Biochemist: The target is a Mor transcription activator family protein from Alphaproteobacteria: MGRELVARLPESVQEIAEVIGRDKALEFIGKLPVSGSRSWRVCVYIPKRISLDHKLVELLGWQDACKMVYAFSGMILQPSNCRFIHRKHRDREIMRMLNEGMAINEIADRVELSTYRVREIVALQEGSA

The starting antibody Fv, numbered sequentially along each chain, is: VH: EVQLQQSGPELVQPGASVKISCKTSGYTFTSYDMHWVKQSHGKSLEWIGGIIPSTGKASYKQSFKDKATLTVDKSSSTAYMELNSLTSEDSAVYYCATDYLEYWGQGTLVTVSA VL: DILLTQSPAILSVSPGERVSFSCRASQSVFRLFHWFQQRINGSPRLLIEYAGRLVSGIPSRFSGSGSGTDFTLTINSVESEDIADYYCQQGFDPTMTFGSGTKLEIK

A model of the two together, with the target as the first chain:
Amino acid sequence: MGRELVARLPESVQEIAEVIGRDKALEFIGKLPVSGSRSWRVCVYIPKRISLDHKLVELLGWQDACKMVYAFSGMILQPSNCRFIHRKHRDREIMRMLNEGMAINEIADRVELSTYRVREIVALQEGSA
Amino acid sequence: EVQLQQSGPELVQPGASVKISCKTSGYTFTSYDMHWVKQSHGKSLEWIGGIIPSTGKASYKQSFKDKATLTVDKSSSTAYMELNSLTSEDSAVYYCATDYLEYWGQGTLVTVSA
Amino acid sequence: DILLTQSPAILSVSPGERVSFSCRASQSVFRLFHWFQQRINGSPRLLIEYAGRLVSGIPSRFSGSGSGTDFTLTINSVESEDIADYYCQQGFDPTMTFGSGTKLEIK
């Protein structure tokens, strides 16, 4: 665990992280739509039961989706979207994919950014090292 | 009251096929996945596969992918399992069960004669 | 596949005794672990879900415990109607699996 991700999670995110881990929680939250009235919060319903093709299974995989159902059955969760921490996680993932040999244009597609923006992030991360 | 009513016992020849039905009532058929489980005589329970009634999409345990075919008929709220190329090793009681295995059918005995 | 090992194969107890059934998973199944009862000529019946949650309608003498790999079903005071086979099951892996069962006998 790197010190760069030691920033305390908001309580609303910490309870999710305790179930599926910090990195998975941040990735999951980053894929959720923003709550209509709060741009820094997201909203997700955790059903009492999930089907094999439920969206939670798509986002998390079967095992982590089952953990979420066990922990939060029937609840509506409104975690902070953690834009600051999400951007740091996203930038770490960009660097990981680059180090694994992925082309910049493929990285840009996966993180839904322009190739220009991905190159900017790479330059900033290497300059701040 | 949730009920899963399976078709009756089958006595079949080796190499034949059999299709077992599981008619449901007491709940909305498309709201729960349906699972199928095999219980050989004197042996434990073995998951065969499951099917999502709303889409008809099925998943199978690897060992049953070439043995079993799961289907549904939404208009009759009935799930089906077809077993092909039967051998004596397929002789067992077969159950349908709702998702999370909360409700079970009464079982269907399949006997493959030598 | 996740292997579930139940022990012992047979439990023989007197009425009113406390009995425990053991099941071990070959890898962690978190708490997605469940217990079933099957009486002679009957279908399996769900008793305990999520390792320790008593299913509605099941007598309170039944309880479950455990997490991860080691799980226990307990009957505090065995009654004659509890004569049955007992199976553990995990749903944490997409391919669910069952234990081989423990037969409960009275006397």
């Amino acid at each position: 665990m790197g010190r760069e991700l030691v920033a305390r999670l908001p309580e609303s995110v910490q309870e999710i992280a305790e179930v599926i881990g910090r990195d998975k929680a941040l990735e999951f939250i980053g894929k959720l739509p923003v709550s209509g009235s709060r741009s820094w919060r997201v909203c997700v319903y955790i059903p009492k039961r999930i089907s094999l093709d439920h969206k939670l299974v798509e986002l998390l995989g079967w095992q982590d989706a089952c953990k979420m159902v066990y922990a939060f059955s029937g609840m509506i969760l409104q975690p902070s979207n953690c834009r600051f921490i999400h951007r740091k996680h996203r930038d770490r993932e960009i660097m990981r994919m680059l180090n694994e040999g992925m082309a910049i244009n493929e990285i840009a597609d996966r993180v839904e950014l322009s190739t220009y923006r991905v190159r900017e992030i790479v330059a900033l991360q290497e300059g701040s090292a | 009251e949730v009920q899963l009513q399976q078709s009756g016992p089958e006595l079949v020849q080796p190499g034949a096929s059999v299709k077992i039905s599981c008619k449901t009532s007491g709940y909305t058929f498309t709201s729960y996945d349906m699972h199928w489980v095999k219980q050989s005589h004197g042996k434990s329970l073995e998951w065969i596969g499951g099917i999502i009634p709303s889409t008809g999409k099925a998943s199978y345990k690897q060992s049953f992918k070439d043995k079993a075919t799961l289907t549904v008929d939404k208009s009759s709220s009935t799930a089906y399992m077809e077993l092909n190329s039967l051998t004596s090793e397929d002789s067992a009681v077969y159950y349908c069960a709702t998702d999370y295995l909360e409700y079970w059918g009464q079982g269907t005995l399949v006997t493959v004669s030598a | 596949d996740i292997l579930l090992t139940q022990s012992p194969a047979i439990l023989s107890v007197s009425p009113g005794e406390r009995v425990s059934f053991s099941c071990r998973a070959s890898q962690s199944v978190f708490r997605l672990f469940h217990w079933f009862q099957q009486r002679i000529n009957g279908s399996p019946r769900l008793l305990i879900e999520y390792a320790g949650r008593l299913v509605s309608g099941i007598p309170s003498r039944f309880s479950g415990s455990g997490s991860g790999t080691d799980f226990t079903l307990t009957i505090n005071s065995v009654e004659s109607e509890d004569i049955a086979d007992y199976y553990c099951q995990q749903g944490f892996d997409p391919t669910m699996t069952f234990g081989s069962g423990t037969k409960l006998e009275i006397k």

Structural biologist: All structures and outcomes here are computed predictions, untested by experiment.

Biochemist: The first round swaps light chain (LC) F30→V, L32→F and F92→L. On the target, F30 contacts K67 and Y70, L32 contacts C66, and F92 contacts Q63 and K67. True or false: predicted binding stays about equal?

Structural biologist: False, it is predicted to be far worse, with no dependable placement on the target. Two aromatic rings leave this helical surface while a third is added, so no single swap can be blamed yet.

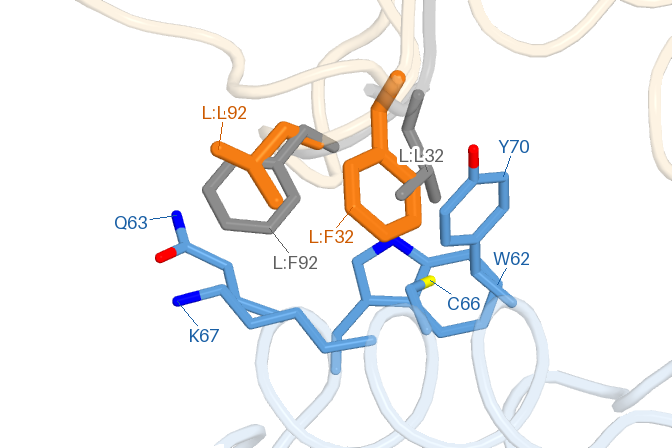
LC F92→L and L32→F near target W62, Q63, C66, K67 and Y70, with old side chains gray, new ones orange and target residues blue. Dashes in these pictures mark polar contacts in a single prediction; the text goes by what most predictions agree on, which may be fewer bonds.

Biochemist: Next come heavy chain (HC) Y100→N, LC F30→L and LC F92→V. Y100, in CDR-H3, lies against target R49 and hydrogen-bonds to the I50 backbone, while the phenylalanines flank target K67. What is the net effect?

Structural biologist: A large predicted loss, and the complex cannot be modelled reliably. Removing all three rings probably sacrifices too much packing surface.

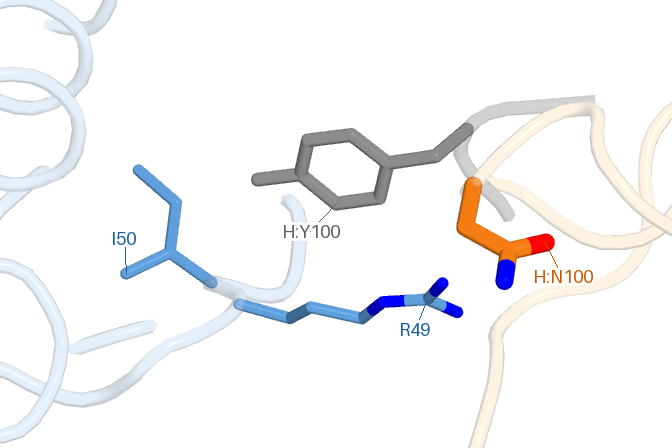
HC Y100→N near target R49 and I50, with the variant overlaid on the earlier pose.

Biochemist: Does LC L32→F alone, replacing the CDR-L1 leucine against target C66, strengthen, weaken or preserve binding?

Structural biologist: It weakens it, by this estimate. The ring reaches target K67 and Y70 as well as C66, and HC Y32 picks up target R49. Extra contacts need not mean a better fit, and the ring may crowd its neighbors.

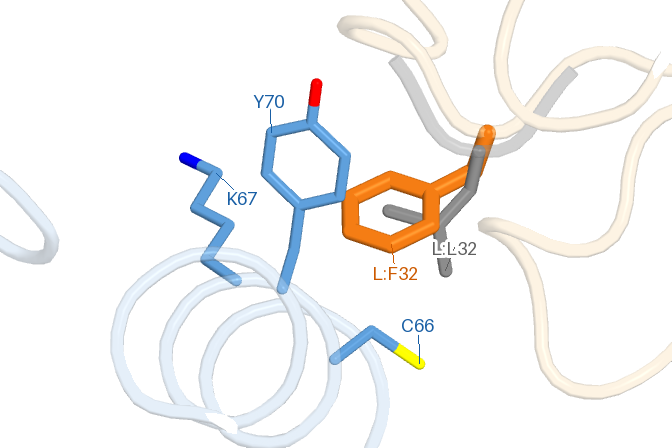
LC L32→F beside target C66, K67 and Y70.

Biochemist: LC M96, in CDR-L3, has no consistent contact with the target. Does M96→R hurt?

Structural biologist: No, it is predicted to help, and becomes the baseline. The arginine lies against target W62, and HC Y32 meets target R49. Arginine's flat, positively charged tip pairs well with aromatic rings, which may explain the gain.

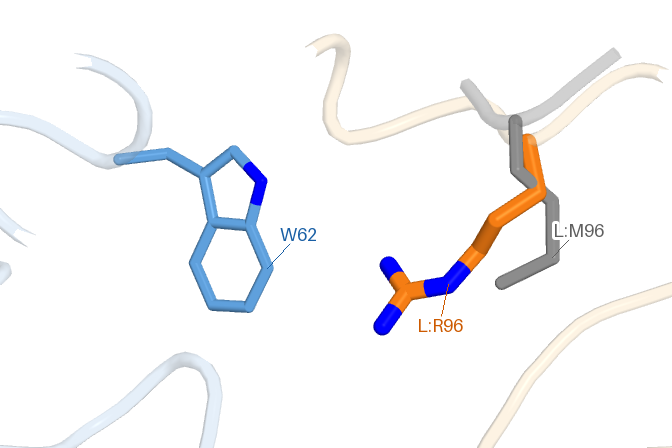
LC M96→R beside target W62.

Biochemist: LC G91 hydrogen-bonds through its backbone to target W62. I claim G91→S and the baseline are predicted to bind about equally. True or false?

Structural biologist: False, the variant is predicted to bind better and is carried forward. The backbone bond remains, and HC I52 now contacts target S51. Serine adds no target contact itself, but being less flexible than glycine, it may steady CDR-L3.

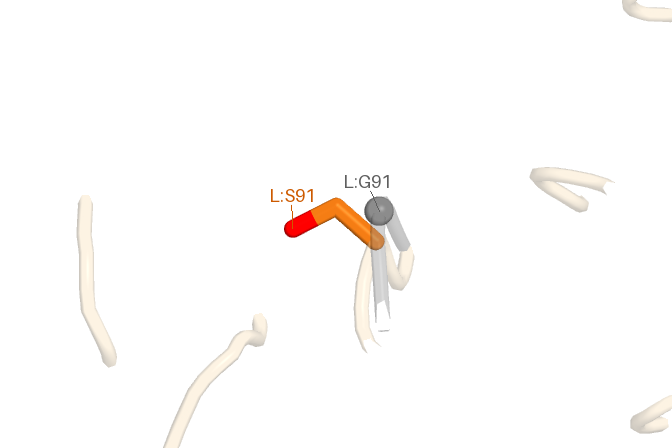
LC G91→S, with no target residue near enough to be drawn.

Biochemist: HC Y32, in CDR-H1, now rests against target R49. What is the net effect of Y32→F?

Structural biologist: No net effect is predicted, so tyrosine stays. Phenylalanine makes the same contact, suggesting that the hydroxyl contributes little.

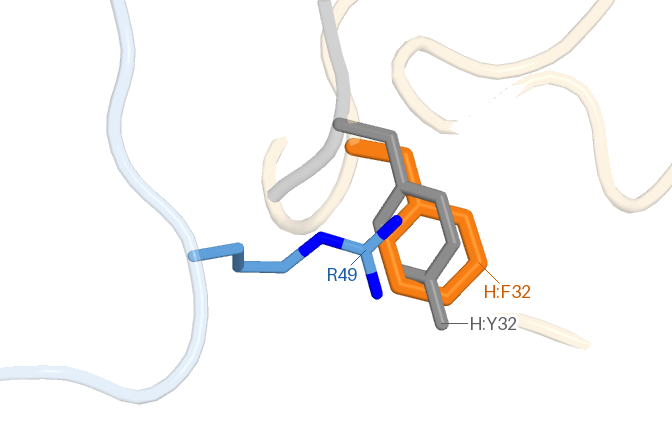
HC Y32→F beside target R49.

Biochemist: Now HC S31→L, HC D33→L and LC D93→L. S31 grazes target R49, D33 sits against target S51, and D93 brushes target W62 and Q63. What is your best estimate?

Structural biologist: Much weaker predicted binding, with no clear docking arrangement. Leucines may suit these largely polar surroundings poorly, and losing the aspartates makes the binder less attractive to the target's nearby positive charges. Their individual effects are unresolved.

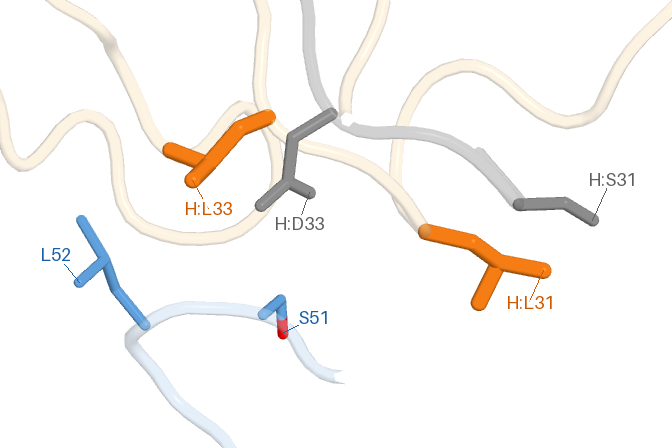
HC D33→L and S31→L near target S51 and L52.

Biochemist: Take HC Y100→Q, LC R31→G and LC P94→I. Y100 holds target R49 and the I50 backbone, R31 contacts and hydrogen-bonds to target Y70, and P94 touches target W62. Does this hurt?

Structural biologist: No, predicted binding is essentially unchanged, and the baseline stays. Q100 keeps R49 but loses the I50 bond, G31 hardly reaches Y70, and I94 covers target L52 as well as W62. The binder shifts: HC D99 loses its salt bridge to target R49, while HC D33 bonds to the L52 backbone but nears the like-charged target D53. Gains and losses may cancel.

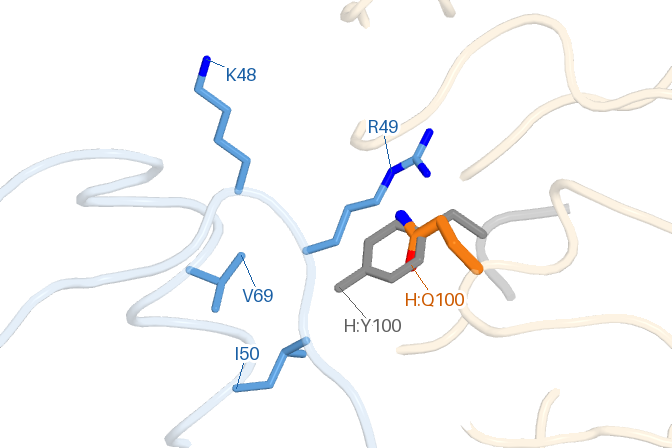
HC Y100→Q among target K48, R49, I50 and V69.

Biochemist: Consider HC S59→I, LC F92→N and LC R96→L. S59 skims target L52, F92 lies on target Q63 and K67, and R96 on target W62. True or false: predicted binding is about equal?

Structural biologist: False, it is predicted to be worse. I59 settles against L52 and N92 hydrogen-bonds to Q63, but N92 gives up K67 and L96 lets go of W62. Losing the arginine that helped earlier plausibly contributes, though it isn't isolated here.

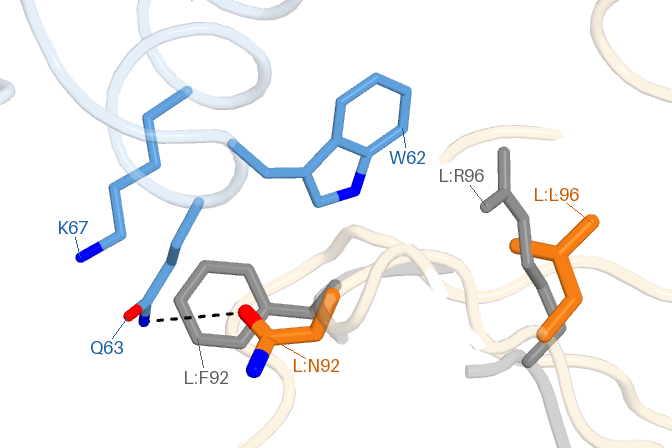
LC F92→N and R96→L near target W62, Q63 and K67.

Biochemist: What is the net effect of HC Y100→H, LC L32→S and LC F92→W? The old residues engage target R49 and I50, C66, and Q63 and K67, respectively.

Structural biologist: A large predicted loss. H100 keeps R49 without the I50 bond, and S32 scarcely reaches C66. W92 retains its neighbors and adds a backbone hydrogen bond to Q63. Target R49 trades its salt bridge with HC D99 for one with LC E49, and loses HC Y32. The grip on both the target's loop and its helix probably loosens.

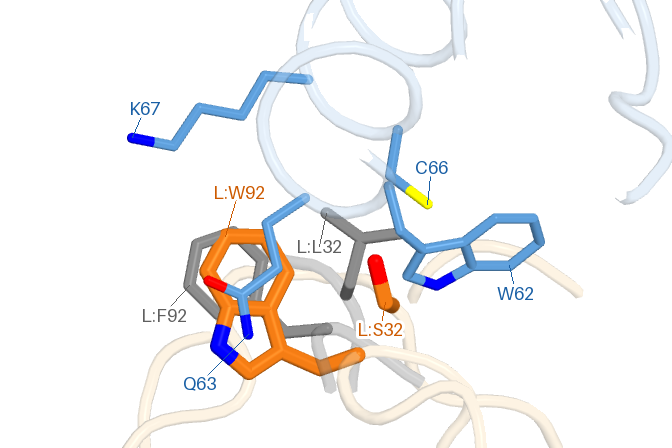
LC F92→W and L32→S near target W62, Q63, C66 and K67.

Biochemist: LC F30, R31 and Y50 all contact target Y70, with F30 also on K67 and R31 making a hydrogen bond. Would F30→L, R31→E and Y50→E strengthen, weaken or preserve binding?

Structural biologist: Weaken it greatly, by this estimate, and no trustworthy complex emerges. Y70 would face glutamates and a leucine in place of two rings and an arginine, probably poorer partners for an aromatic side chain.

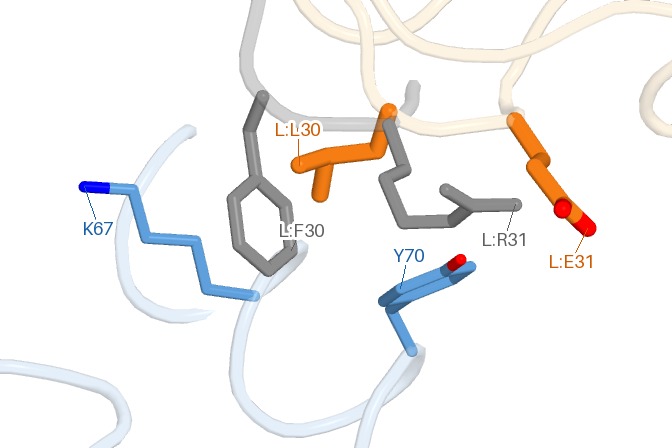
LC F30→L and R31→E near target K67 and Y70.

Biochemist: Does HC Y100→H hurt on its own, given the tyrosine's contact with target R49 and bond to the I50 backbone?

Structural biologist: Yes, it lowers predicted binding. Histidine still touches R49, but the I50 bond disappears, as does the contact between HC I52 and target S51. The shorter side chain probably cannot reach that backbone.

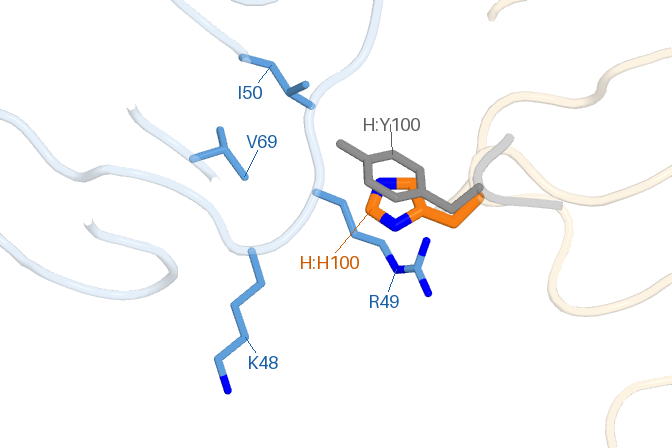
HC Y100→H among target K48, R49, I50 and V69.

Biochemist: Back to LC L32, against target C66. I claim L32→Q leaves predicted binding about equal. True or false?

Structural biologist: False, the variant is predicted to bind worse. Glutamine keeps C66 and hydrogen-bonds to its backbone. HC D33 and I52 engage target L52, but HC Y32 leaves target R49 and I52 leaves target S51. The new bonds may not repay those losses and the cost of burying a polar group.

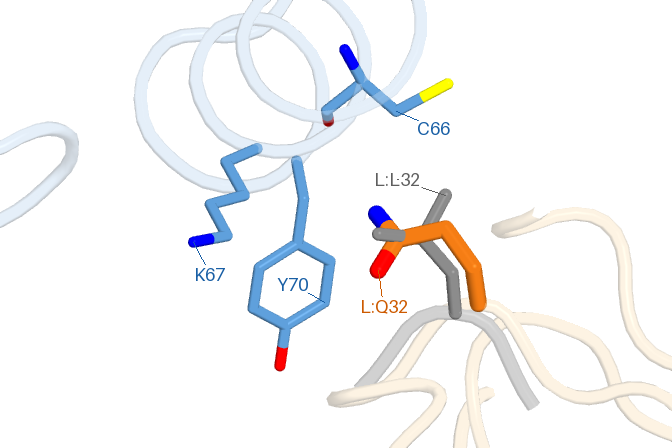
LC L32→Q beside target C66, K67 and Y70.

Biochemist: What is the net effect of LC F30→V alone, replacing the ring against target K67 and Y70?

Structural biologist: A large predicted loss, leaving the binder's position uncertain. Valine is probably too small to span both residues. This swap suffices to disrupt the modelled complex, so losing F30 could also explain the earlier combinations that put valine or leucine here.

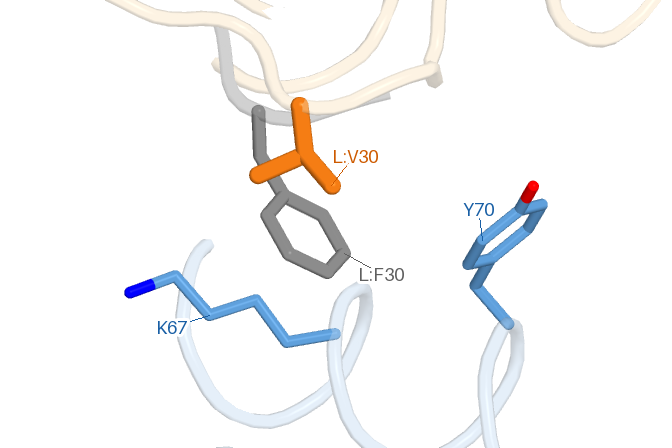
LC F30→V beside target K67 and Y70.

Biochemist: Next are HC P53→T and S54→R, at CDR-H2 positions without lasting target contacts, plus LC P94→V, where proline touches target W62. What is your best estimate?

Structural biologist: Stronger predicted binding, making this the baseline. R54 forms a salt bridge with target D53, V94 contacts target L52 as well as W62, and T53 stays clear of the target. Charge pairing and added hydrophobic packing are both plausible reasons, but I cannot divide the credit.

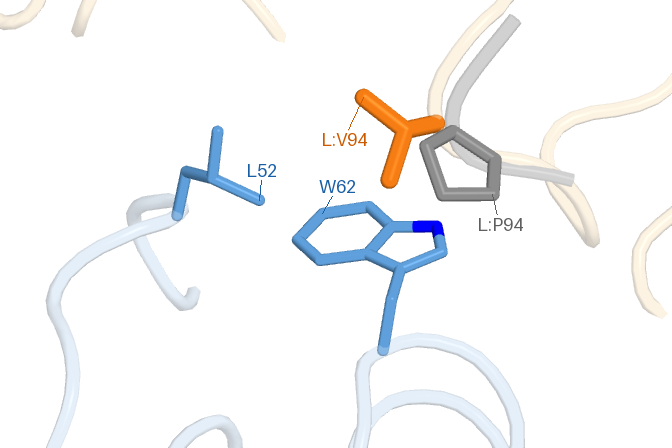
LC P94→V beside target L52 and W62.

Biochemist: On this baseline, HC Y100 still holds target R49 and the I50 backbone. Does Y100→H hurt here?

Structural biologist: Yes, predicted binding falls again. Histidine keeps R49 and loses the I50 bond, while HC D33 gains packing against target S51. The repeat supports the idea that tyrosine's reach matters.

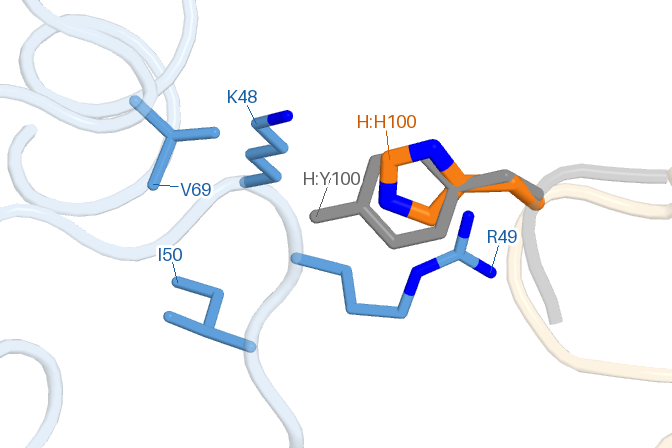
HC Y100→H near target K48, R49, I50 and V69.

Biochemist: And LC L32→Q on this baseline, where leucine still contacts target C66? True or false: predicted binding is about equal?

Structural biologist: True, about equal in the prediction, so leucine stays. Glutamine again touches C66 and bonds to its backbone. The binder shifts, with HC D33 moving from target S51 to L52, close to the like-charged D53, and HC Y32 leaving target R49. The contacts don't explain why the swap is tolerated this time.

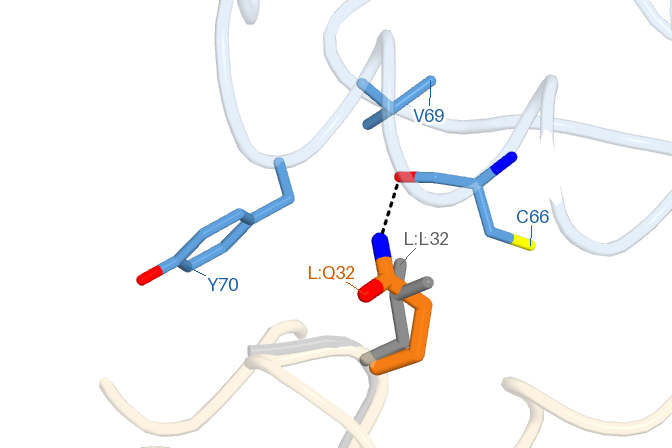
LC L32→Q near target C66, V69 and Y70, with the old binder overlaid on the new pose.

Biochemist: Which design is best overall?

Structural biologist: The one carrying HC P53→T and S54→R with LC G91→S, P94→V and M96→R. It is predicted to bind far better than the start, though its modelled interface is only moderately certain.

Its sequence is: VH: EVQLQQSGPELVQPGASVKISCKTSGYTFTSYDMHWVKQSHGKSLEWIGGIITRTGKASYKQSFKDKATLTVDKSSSTAYMELNSLTSEDSAVYYCATDYLEYWGQGTLVTVSA VL: DILLTQSPAILSVSPGERVSFSCRASQSVFRLFHWFQQRINGSPRLLIEYAGRLVSGIPSRFSGSGSGTDFTLTINSVESEDIADYYCQQSFDVTRTFGSGTKLEIK

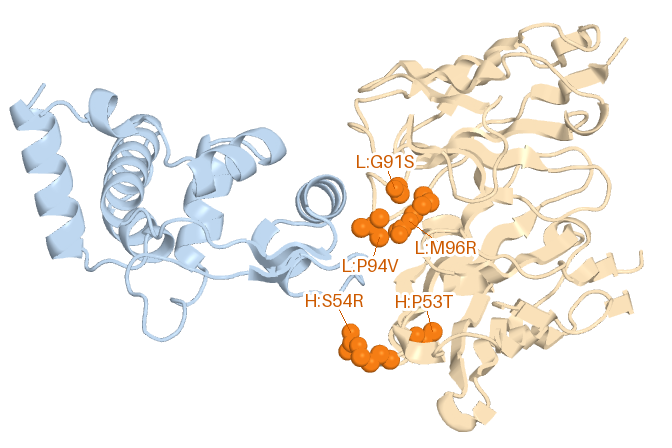
The whole final complex, with the target pale blue, the binder pale orange and side chains that differ from the start as orange spheres.

Biochemist: So what does this target want from a binder?

Structural biologist: On its helical surface, the predictions favor keeping the aromatic LC F30 against target K67 and Y70, alongside LC R31, Y50 and R53. Leucine does best at LC 32, against target C66. Around target W62, they favor arginine at LC 96 and serine at LC 91. LC F92 covers target Q63 and K67, though it is never changed alone.

On the target's loop, they favor HC Y100 reaching the I50 backbone, with R49 held by the acidic HC D99 and E102 and by either tyrosine or phenylalanine at HC 32. HC D33 and I52 meet target S51. A positive HC R54 facing target D53 and a hydrophobic LC V94 between target L52 and W62 are favored as a package with HC T53.

They argue against smaller aliphatic residues at LC 30, a bulky ring at LC 32, histidine at HC 100, and replacing the polar HC S31, HC D33 and LC D93 together with leucines. An extra contact or hydrogen bond does not by itself secure better predicted binding.